Fitting a nanobody to the helices of Snu13

The surface this nanobody covers is mostly helical, with a polar stretch rich in asparagine and lysine beside a greasier patch of leucines, an isoleucine and a histidine. It belongs to the RNA-binding protein Snu13, or small nuclear ribonucleoprotein associated homolog 13.

The target sequence: MADDGVNPKAFPLADTNLSQKLMDLVQQAMNYKQLKKGANEATKTLNRGISEIIVMAADAEPLEILLHLPLLCEDKNVPYVFVRSKAALGRACGVTRPVIAASITQNEGSQLKSQIQKIKEDVEKLLI

The starting nanobody: EVQLVESGGGLVQAGGSLRLSCVASGITLEDRVTAWYRQPPGNERDWVATIYGRITVYADSVKGRFTVSRDNAKNTLYLQMNSLEPEDTATYYCWDMKAQIWGQGTLVTVSS

Computed backbone of the complex, before any changes:
């Protein structure tokens, strides 16, 4: 069930368990240099075909700055999901400022490959 | 220097149409996320529409009445506004995500 304070256009919204998995994955992706931060950077990774997962923040103000991303993700067949807090996403990205969108990027030799795949499956269940 | 210049605003009666233009210089609009916003008198700036490549997204209040498009040869963003209502009265701005810049705005007044 979505939180009453969350914009309904922030769909799909990760529950608490998935949100924690996503924050952990974002932190690891940052450490392995498989992370791009920001809405403009996320858009570029989708256009270039190197994105595995797009994570967005439901409390972005205005949220509409992100709304092309779900459509672009659907066009590119990339899973996408909203988490509740841009502050939390920023911390997972290793910065002290809020981050409203992040892209976890491809790396064939990465130790993250299996974890990325498991989380993609979890996110895809929300998009059905 | 990057500039966005809006034009095409004016006074129109309810039910009428206008086409706004936003000419860009210093950037090429083709591969950029760009948008139209509007600011009604005495209110905050509201999002209207966004375009990236072939993807367009509209605010619910304008969907079906407004169409955003881009002419890459003229480096110009357009907003076609049909079935105008007095509530559409506002200063309309174009905006570029990467540069985070606004144009100067063009005033649209819809009279009843």
């Amino acid at each position: 069930m979505a939180d009453d304070g969350v914009n309904p256009k922030a769909f799909p919204l990760a529950d608490t368990n998935l949100s924690q998995k996503l924050m952990d994955l974002v932190q690891q992706a940052m450490n392995y240099k498989q992370l791009k931060k920001g809405a403009n950077e996320a858009t570029k990774t989708l256009n270039r075909g190197i994105s595995e997962i797009i994570v967005m923040a439901a409390d972005a103000e205005p949220l509409e700055i992100l709304l092309h991303l779900p459509l672009l993700c659907e066009d590119k067949n990339v899973p996408y999901v909203f988490v509740r807090s841009k502050a939390a996403l920023g911390r997972a990205c290793g910065v002290t400022r809020p981050v409203i969108a992040a892209s976890i990027t491809q790396n064939e030799g990465s130790q993250l490959k299996s974890q990325i795949q498991k989380i993609k499956e979890d996110v895809e269940k929300l998009l059905i | 220097e990057v500039q966005l210049v809006e034009s095409g605003g004016g006074l129109v009666q309810a039910g009428g149409s206008l086409r706004l233009s936003c000419v860009a210089s210093g950037i090429t609009l083709e591969d950029r996320v760009t948008a139209w916003y509007r600011q009604p008198p005495g209110n905050e700036r509201d999002w209207v529409a966004t375009i990236y490549g072939r993807i367009t997204v509209y605010a619910d209040s304008v969907k079906g009445r407004f169409t955003v498009s881009r002419d890459n040869a003229k480096n110009t963003l357009y907003l076609q506004m049909n079935s105008l209502e007095p509530e559409d009265t506002a200063t309309y701005y174009c905006w570029d995500m990467k540069a985070q810049i606004w144009g100067q705005g063009t005033l649209v007044t819809v009279s009843s």

Every structure and outcome here is computed, with each effect reflecting how a predictive model rates the interface, and nothing is measured. Residues are numbered straight along each chain, without an antibody numbering scheme. Each round changes the parent sequence, meaning the best binder so far.

The binder's V57, in CDR2, rests against target L67 and H68. Could V57N cost the binder some of its predicted grip? Yes, a great deal. The model finds no convincing placement for the variant, perhaps because a polar amide suits this greasy spot poorly.

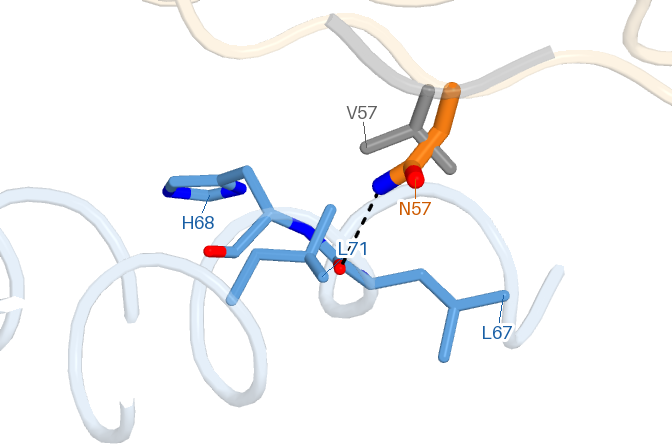
V57N near target L67, H68 and L71, with the old side chain gray, the new one orange and target residues blue. Only one of the repeated predictions is pictured each time, with dashes for its possible hydrogen bonds; a bond that most other predictions lack is treated as absent in the text.

Binder V33 lies against target H68, T50 grazes it, and Y52 contacts target T43, N47 and L72, hydrogen bonding to N47. True or false: V33D, T50D and Y52H together leave predicted binding much as it was. False; it deteriorates sharply, with no reliable pose. Burying two acids may be costly, but the three changes cannot be separated.

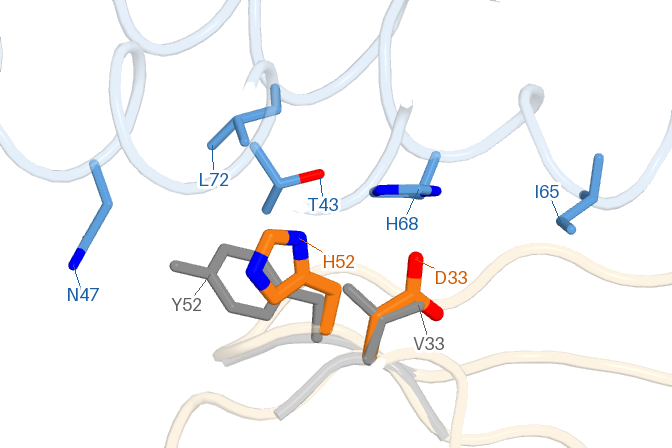
Y52H and V33D with target T43, N47, H68 and L72.

Would V57M, at the valine touching target L67 and H68, make the binder better? Probably not; it looks far worse and has no trustworthy pose. Methionine is hydrophobic too, so shape may matter in this arrangement.

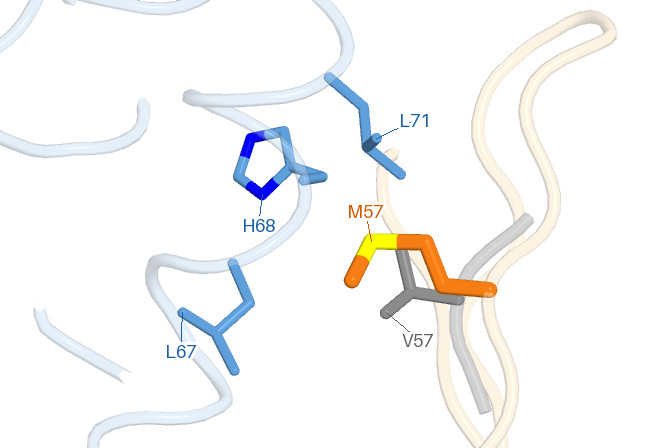
V57M beside target L67, H68 and L71.

Could Y52L, replacing the tyrosine against target T43, N47 and L72, loosen the modelled grip? Yes, severely, and the binder no longer docks convincingly. Leucine cannot make the hydrogen bond to N47, which this starting pose may need.

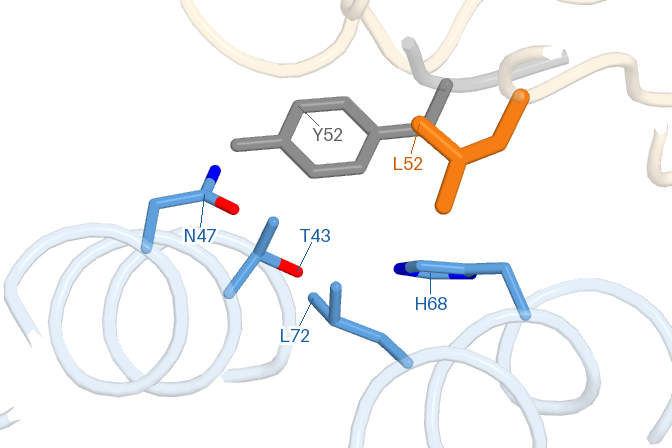
Y52L among target T43, N47, H68 and L72.

Binder T34 and G53 make no consistent contact, while V57 sits on target L67 and H68. True or false: T34N, G53E and V57M barely alter predicted binding. False; it falls steeply and the pose becomes uncertain. V57M does that alone, so we learn little about its companions.

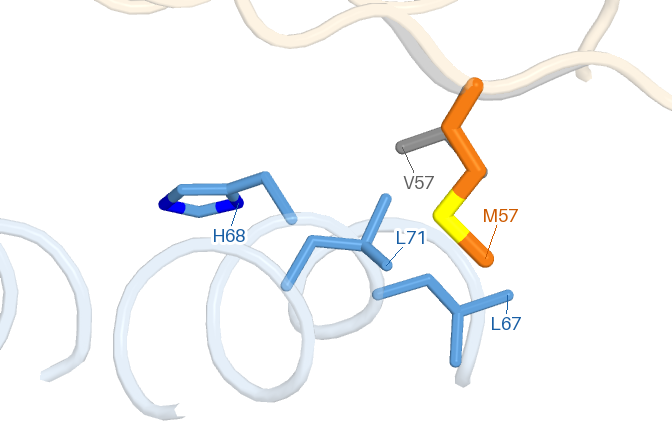
V57M overlaid near target L67, H68 and L71.

Would R32N, G53E and I55L make a better binder, given that of the three old residues only I55 steadily touches the target, at L71 and L72? Probably yes, by a large margin, and this becomes the parent sequence.

The binder shifts. Its E53 hydrogen bonds to target N47, L55 nestles against N47 and L72, and N32 brushes N40 and K44. In CDR1, the backbones of D31 and V33 now hydrogen bond to target K44 and N40, respectively. Binder V33 leaves target H68, W47 leaves E64, and Y52 leaves T43. The new bonds to the polar helix plausibly explain the gain, though no single change can claim it.

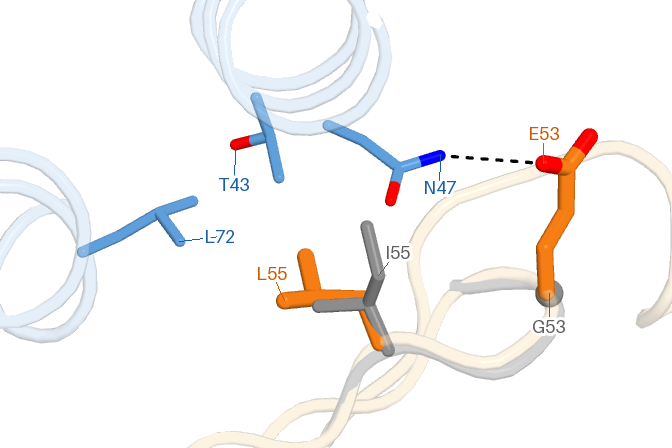
I55L and G53E with target T43, N47 and L72.

Binder V57 now only skims target H68, L71 and L72. Could V57M weaken the predicted grip here? No, it stays about as before, and the parent sequence is kept. Methionine presses on all three, and binder Y37 and W102 gain contacts, while T50 loses target H68. The shifted pose seems to have room for the longer side chain.

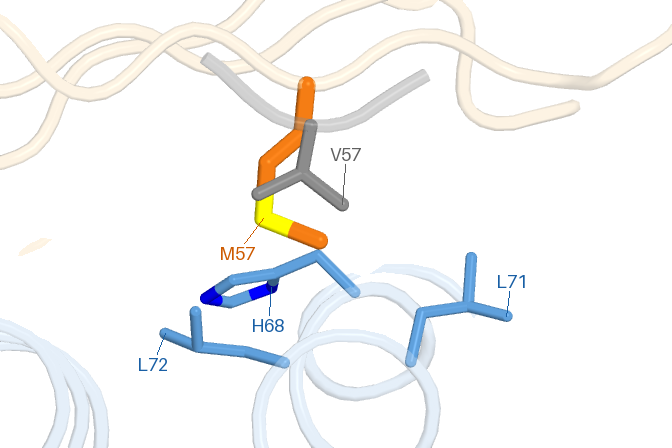
V57M against target H68, L71 and L72.

Binder Y52 now leans on target K44 and N47. True or false: Y52V makes little difference to predicted binding. True, so the tyrosine stays. Valine covers target T43, K44 and N47, and binder E53 gains a salt bridge to target R48. The aromatic ring appears dispensable in this pose.

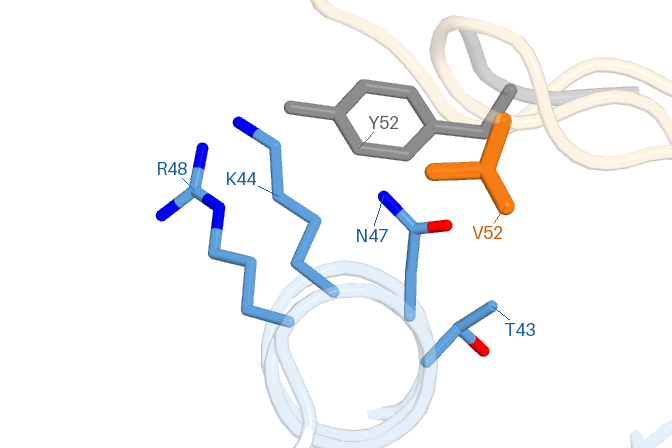
Y52V with target T43, K44, N47 and R48.

Would Q100E, at a CDR3 position with no lasting target contact, improve the binder? Probably yes; the prediction is plainly better, and the change joins the parent sequence. The glutamate makes no steady contact either, so the contacts leave this gain unexplained.

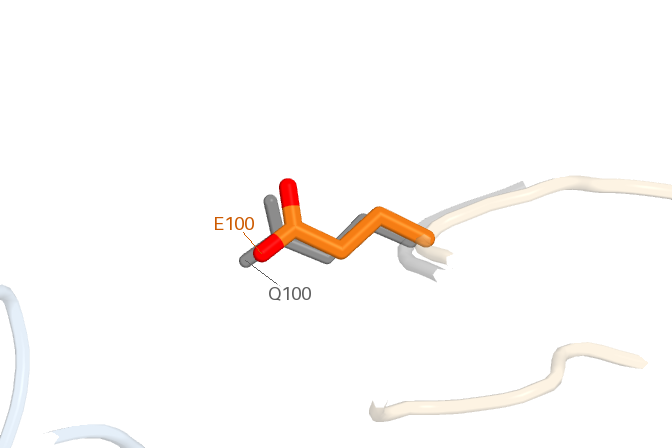
Q100E, with no target residue close enough to draw.

Binder N32 brushes target N40 and K44, Y52 rests on K44 and N47, and K98 lies against N40. Could N32L, Y52R and K98G cost some predicted grip? Yes, a lot, and no dependable pose remains. Arginine might be repelled by target K44, but any of the three could be responsible.

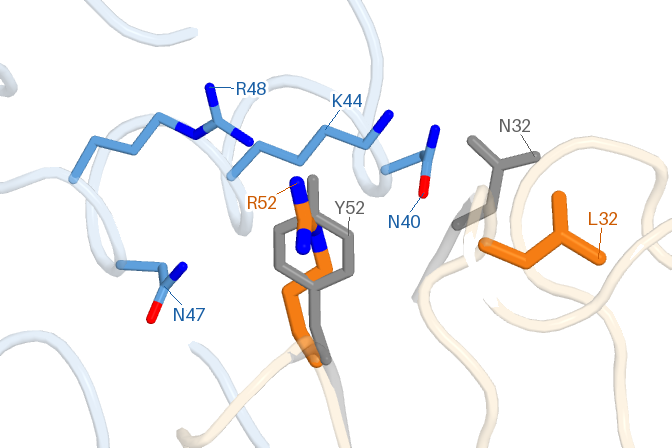
Y52R and N32L near target N40, K44, N47 and R48.

Binder V33 contacts target N40 and T43, with a backbone hydrogen bond to N40; Y52 meets K44 and N47; Y58 just reaches L71. True or false: V33I, Y52D and Y58V hardly affect modelled binding. False; it drops heavily, and the model cannot place the binder with confidence. Crowding at 33 or lost packing at 52 could contribute, though neither is isolated.

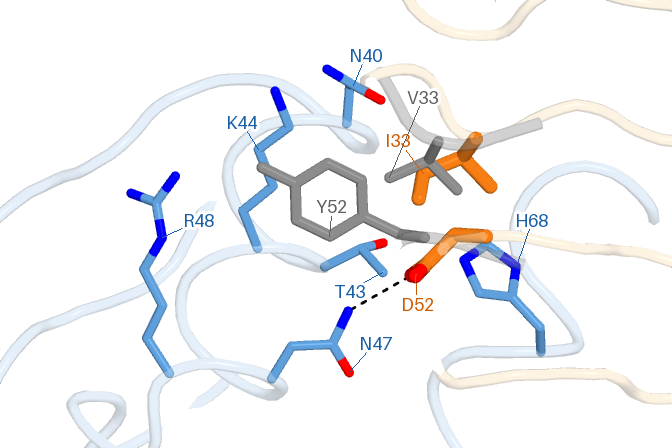
V33I and Y52D with target N40, T43, K44 and N47.

With E100 in place, binder V57 sits against target L71. Would V57M help this parent sequence? Probably not; it looks unchanged, and valine stays. Methionine again reaches target H68, L71 and L72 while binder T50 loses H68, which may make an even trade.

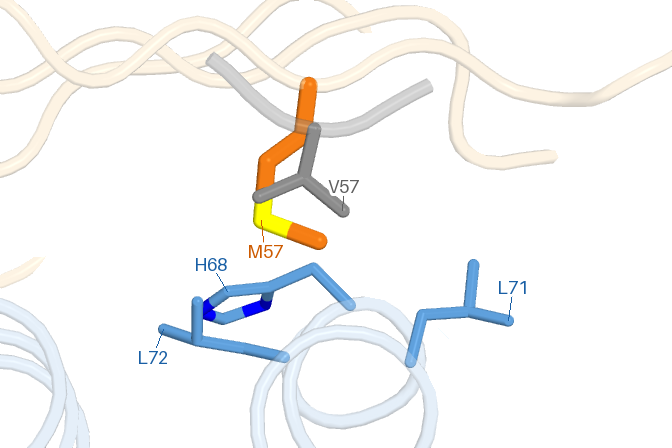
V57M alongside target H68, L71 and L72.

Binder E53 hydrogen bonds to target N47, L55 contacts N47 and L72, and K98 touches N40. Could E53L, L55I and K98E loosen the predicted grip? Yes, greatly. L53 scarcely reaches N47, I55 returns to L71 and L72, and the CDR1 backbone bonds vanish as the binder slides back toward its starting contacts. Binder E98 gains a hydrogen bond to target N40 and a salt bridge to K44, apparently too little to compensate.

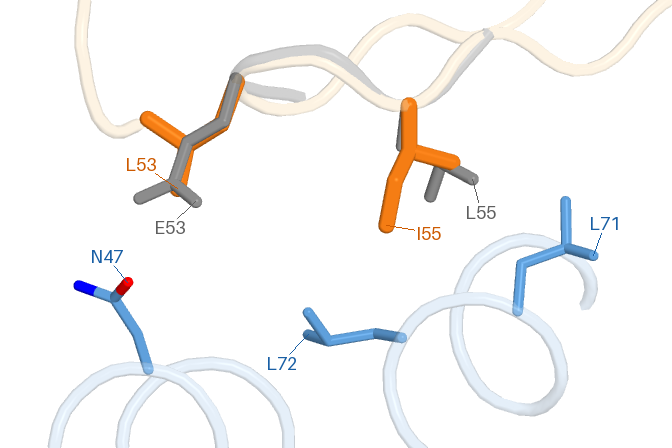
L55I and E53L with target N47, L71 and L72.

True or false: E53V alone, replacing the glutamate bonded to target N47, changes predicted binding very little. False; it is far weaker, with no credible pose. Valine's side chain cannot hydrogen bond, which suggests that this link helps anchor the shifted binder.

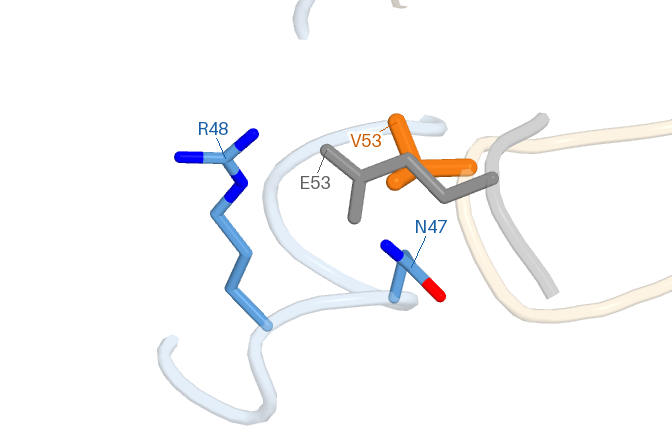
E53V near target N47 and R48.

Would L55F, at the leucine touching target N47 and L72, make the binder better? Probably not; it looks much worse. Phenylalanine keeps L72 but loses N47, so the rigid ring may be the wrong shape to bridge the two helices.

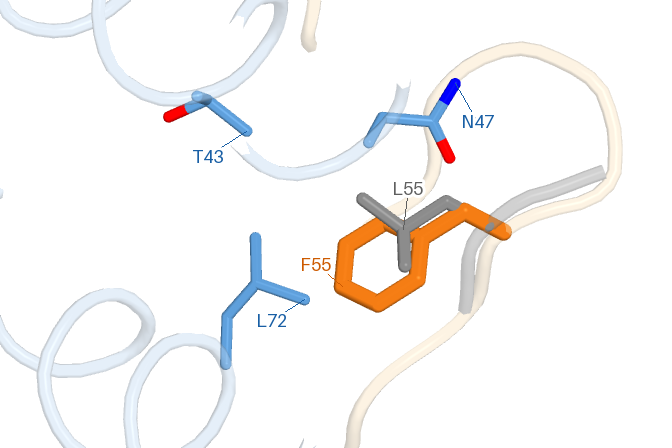
L55F with target T43, N47 and L72.

The binder's W95, in CDR3, lies on target I65. Could W95M cost some predicted grip? No, the grip plainly tightens, and the parent sequence takes the methionine. It touches the same I65, so the contacts offer no explanation, though a slimmer, flexible side chain may settle there more easily.

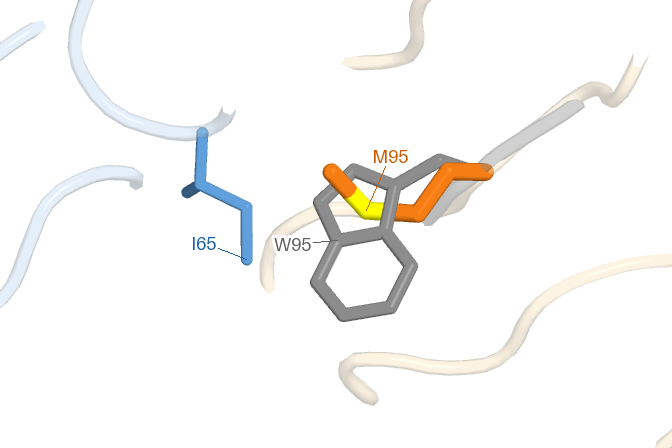
W95M against target I65.

True or false: Y52N, at the tyrosine resting on target K44 and N47, leaves expected binding about the same. False; it deteriorates badly. Asparagine only grazes target T43 and N47, and binder N32 loses the hydrogen bonds it makes to N40 and K44 in the parent sequence. Since valine is tolerated in this pose, nonpolar packing seems to count for more than size.

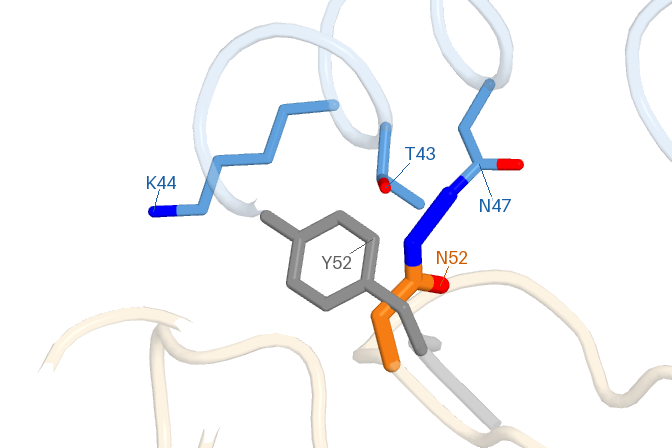
Y52N with target T43, K44 and N47.

Binder K98 now touches target N40 and forms a salt bridge with E41. Would K98E make the binder better? Probably not; it looks clearly worse. The glutamate hydrogen bonds to N40 but sits close to the equally negative E41, and binder N32 again loses its bonds. Trading attraction for repulsion is the likely cause.

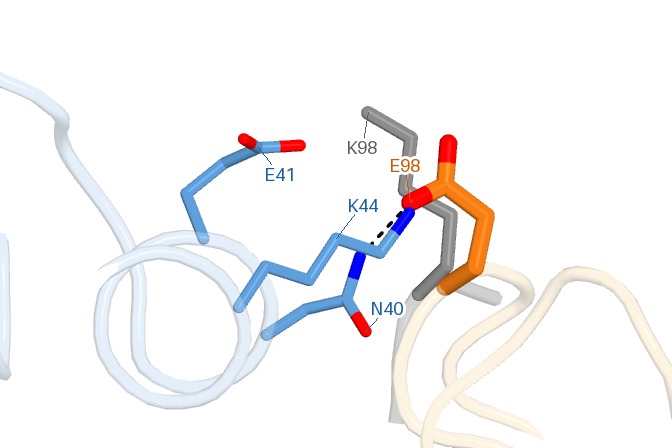
K98E beside target N40, E41 and K44.

The best design carries R32N, G53E, I55L, W95M and Q100E. Its modelled interface is confident, and it is predicted to bind far better than the start.

Its sequence: EVQLVESGGGLVQAGGSLRLSCVASGITLEDNVTAWYRQPPGNERDWVATIYERLTVYADSVKGRFTVSRDNAKNTLYLQMNSLEPEDTATYYCMDMKAEIWGQGTLVTVSS

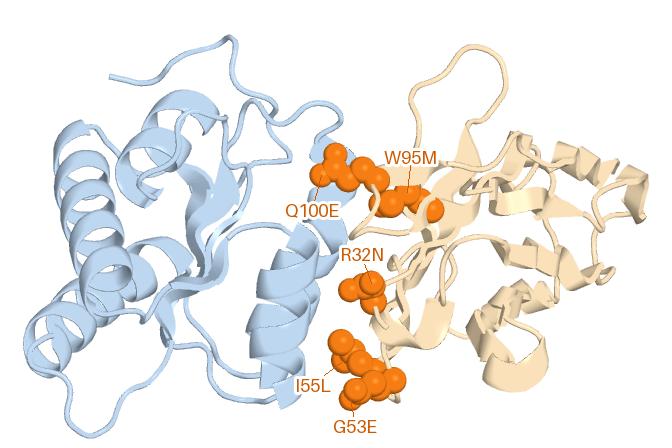
The final complex, with the target pale blue, the binder pale orange and side chains that differ from the start as orange spheres.

On the target's polar helix, the predictions favor hydrogen bond partners and matched charges. Target N40 and K44 engage the binder's CDR1 backbone and N32, target N47 takes a bond from a glutamate at 53, and target E41 pairs with a lysine at 98. Binder position 52 needs nonpolar packing against this helix, from tyrosine or, in the shifted pose, valine.

On the greasier patch, the predictions favor modest hydrophobic side chains: leucine at binder position 55 against target L72, valine at 57 against L71, and methionine at 95 against I65. Binder W47 and M97 help cover target H68, though neither is varied here. Glutamate at 100 is also favored, without an evident contact. Avoid valine at 53, phenylalanine at 55, asparagine at 52 and an acid at 98. At 57, asparagine and methionine both fare badly in the starting pose, and methionine adds nothing in the shifted one.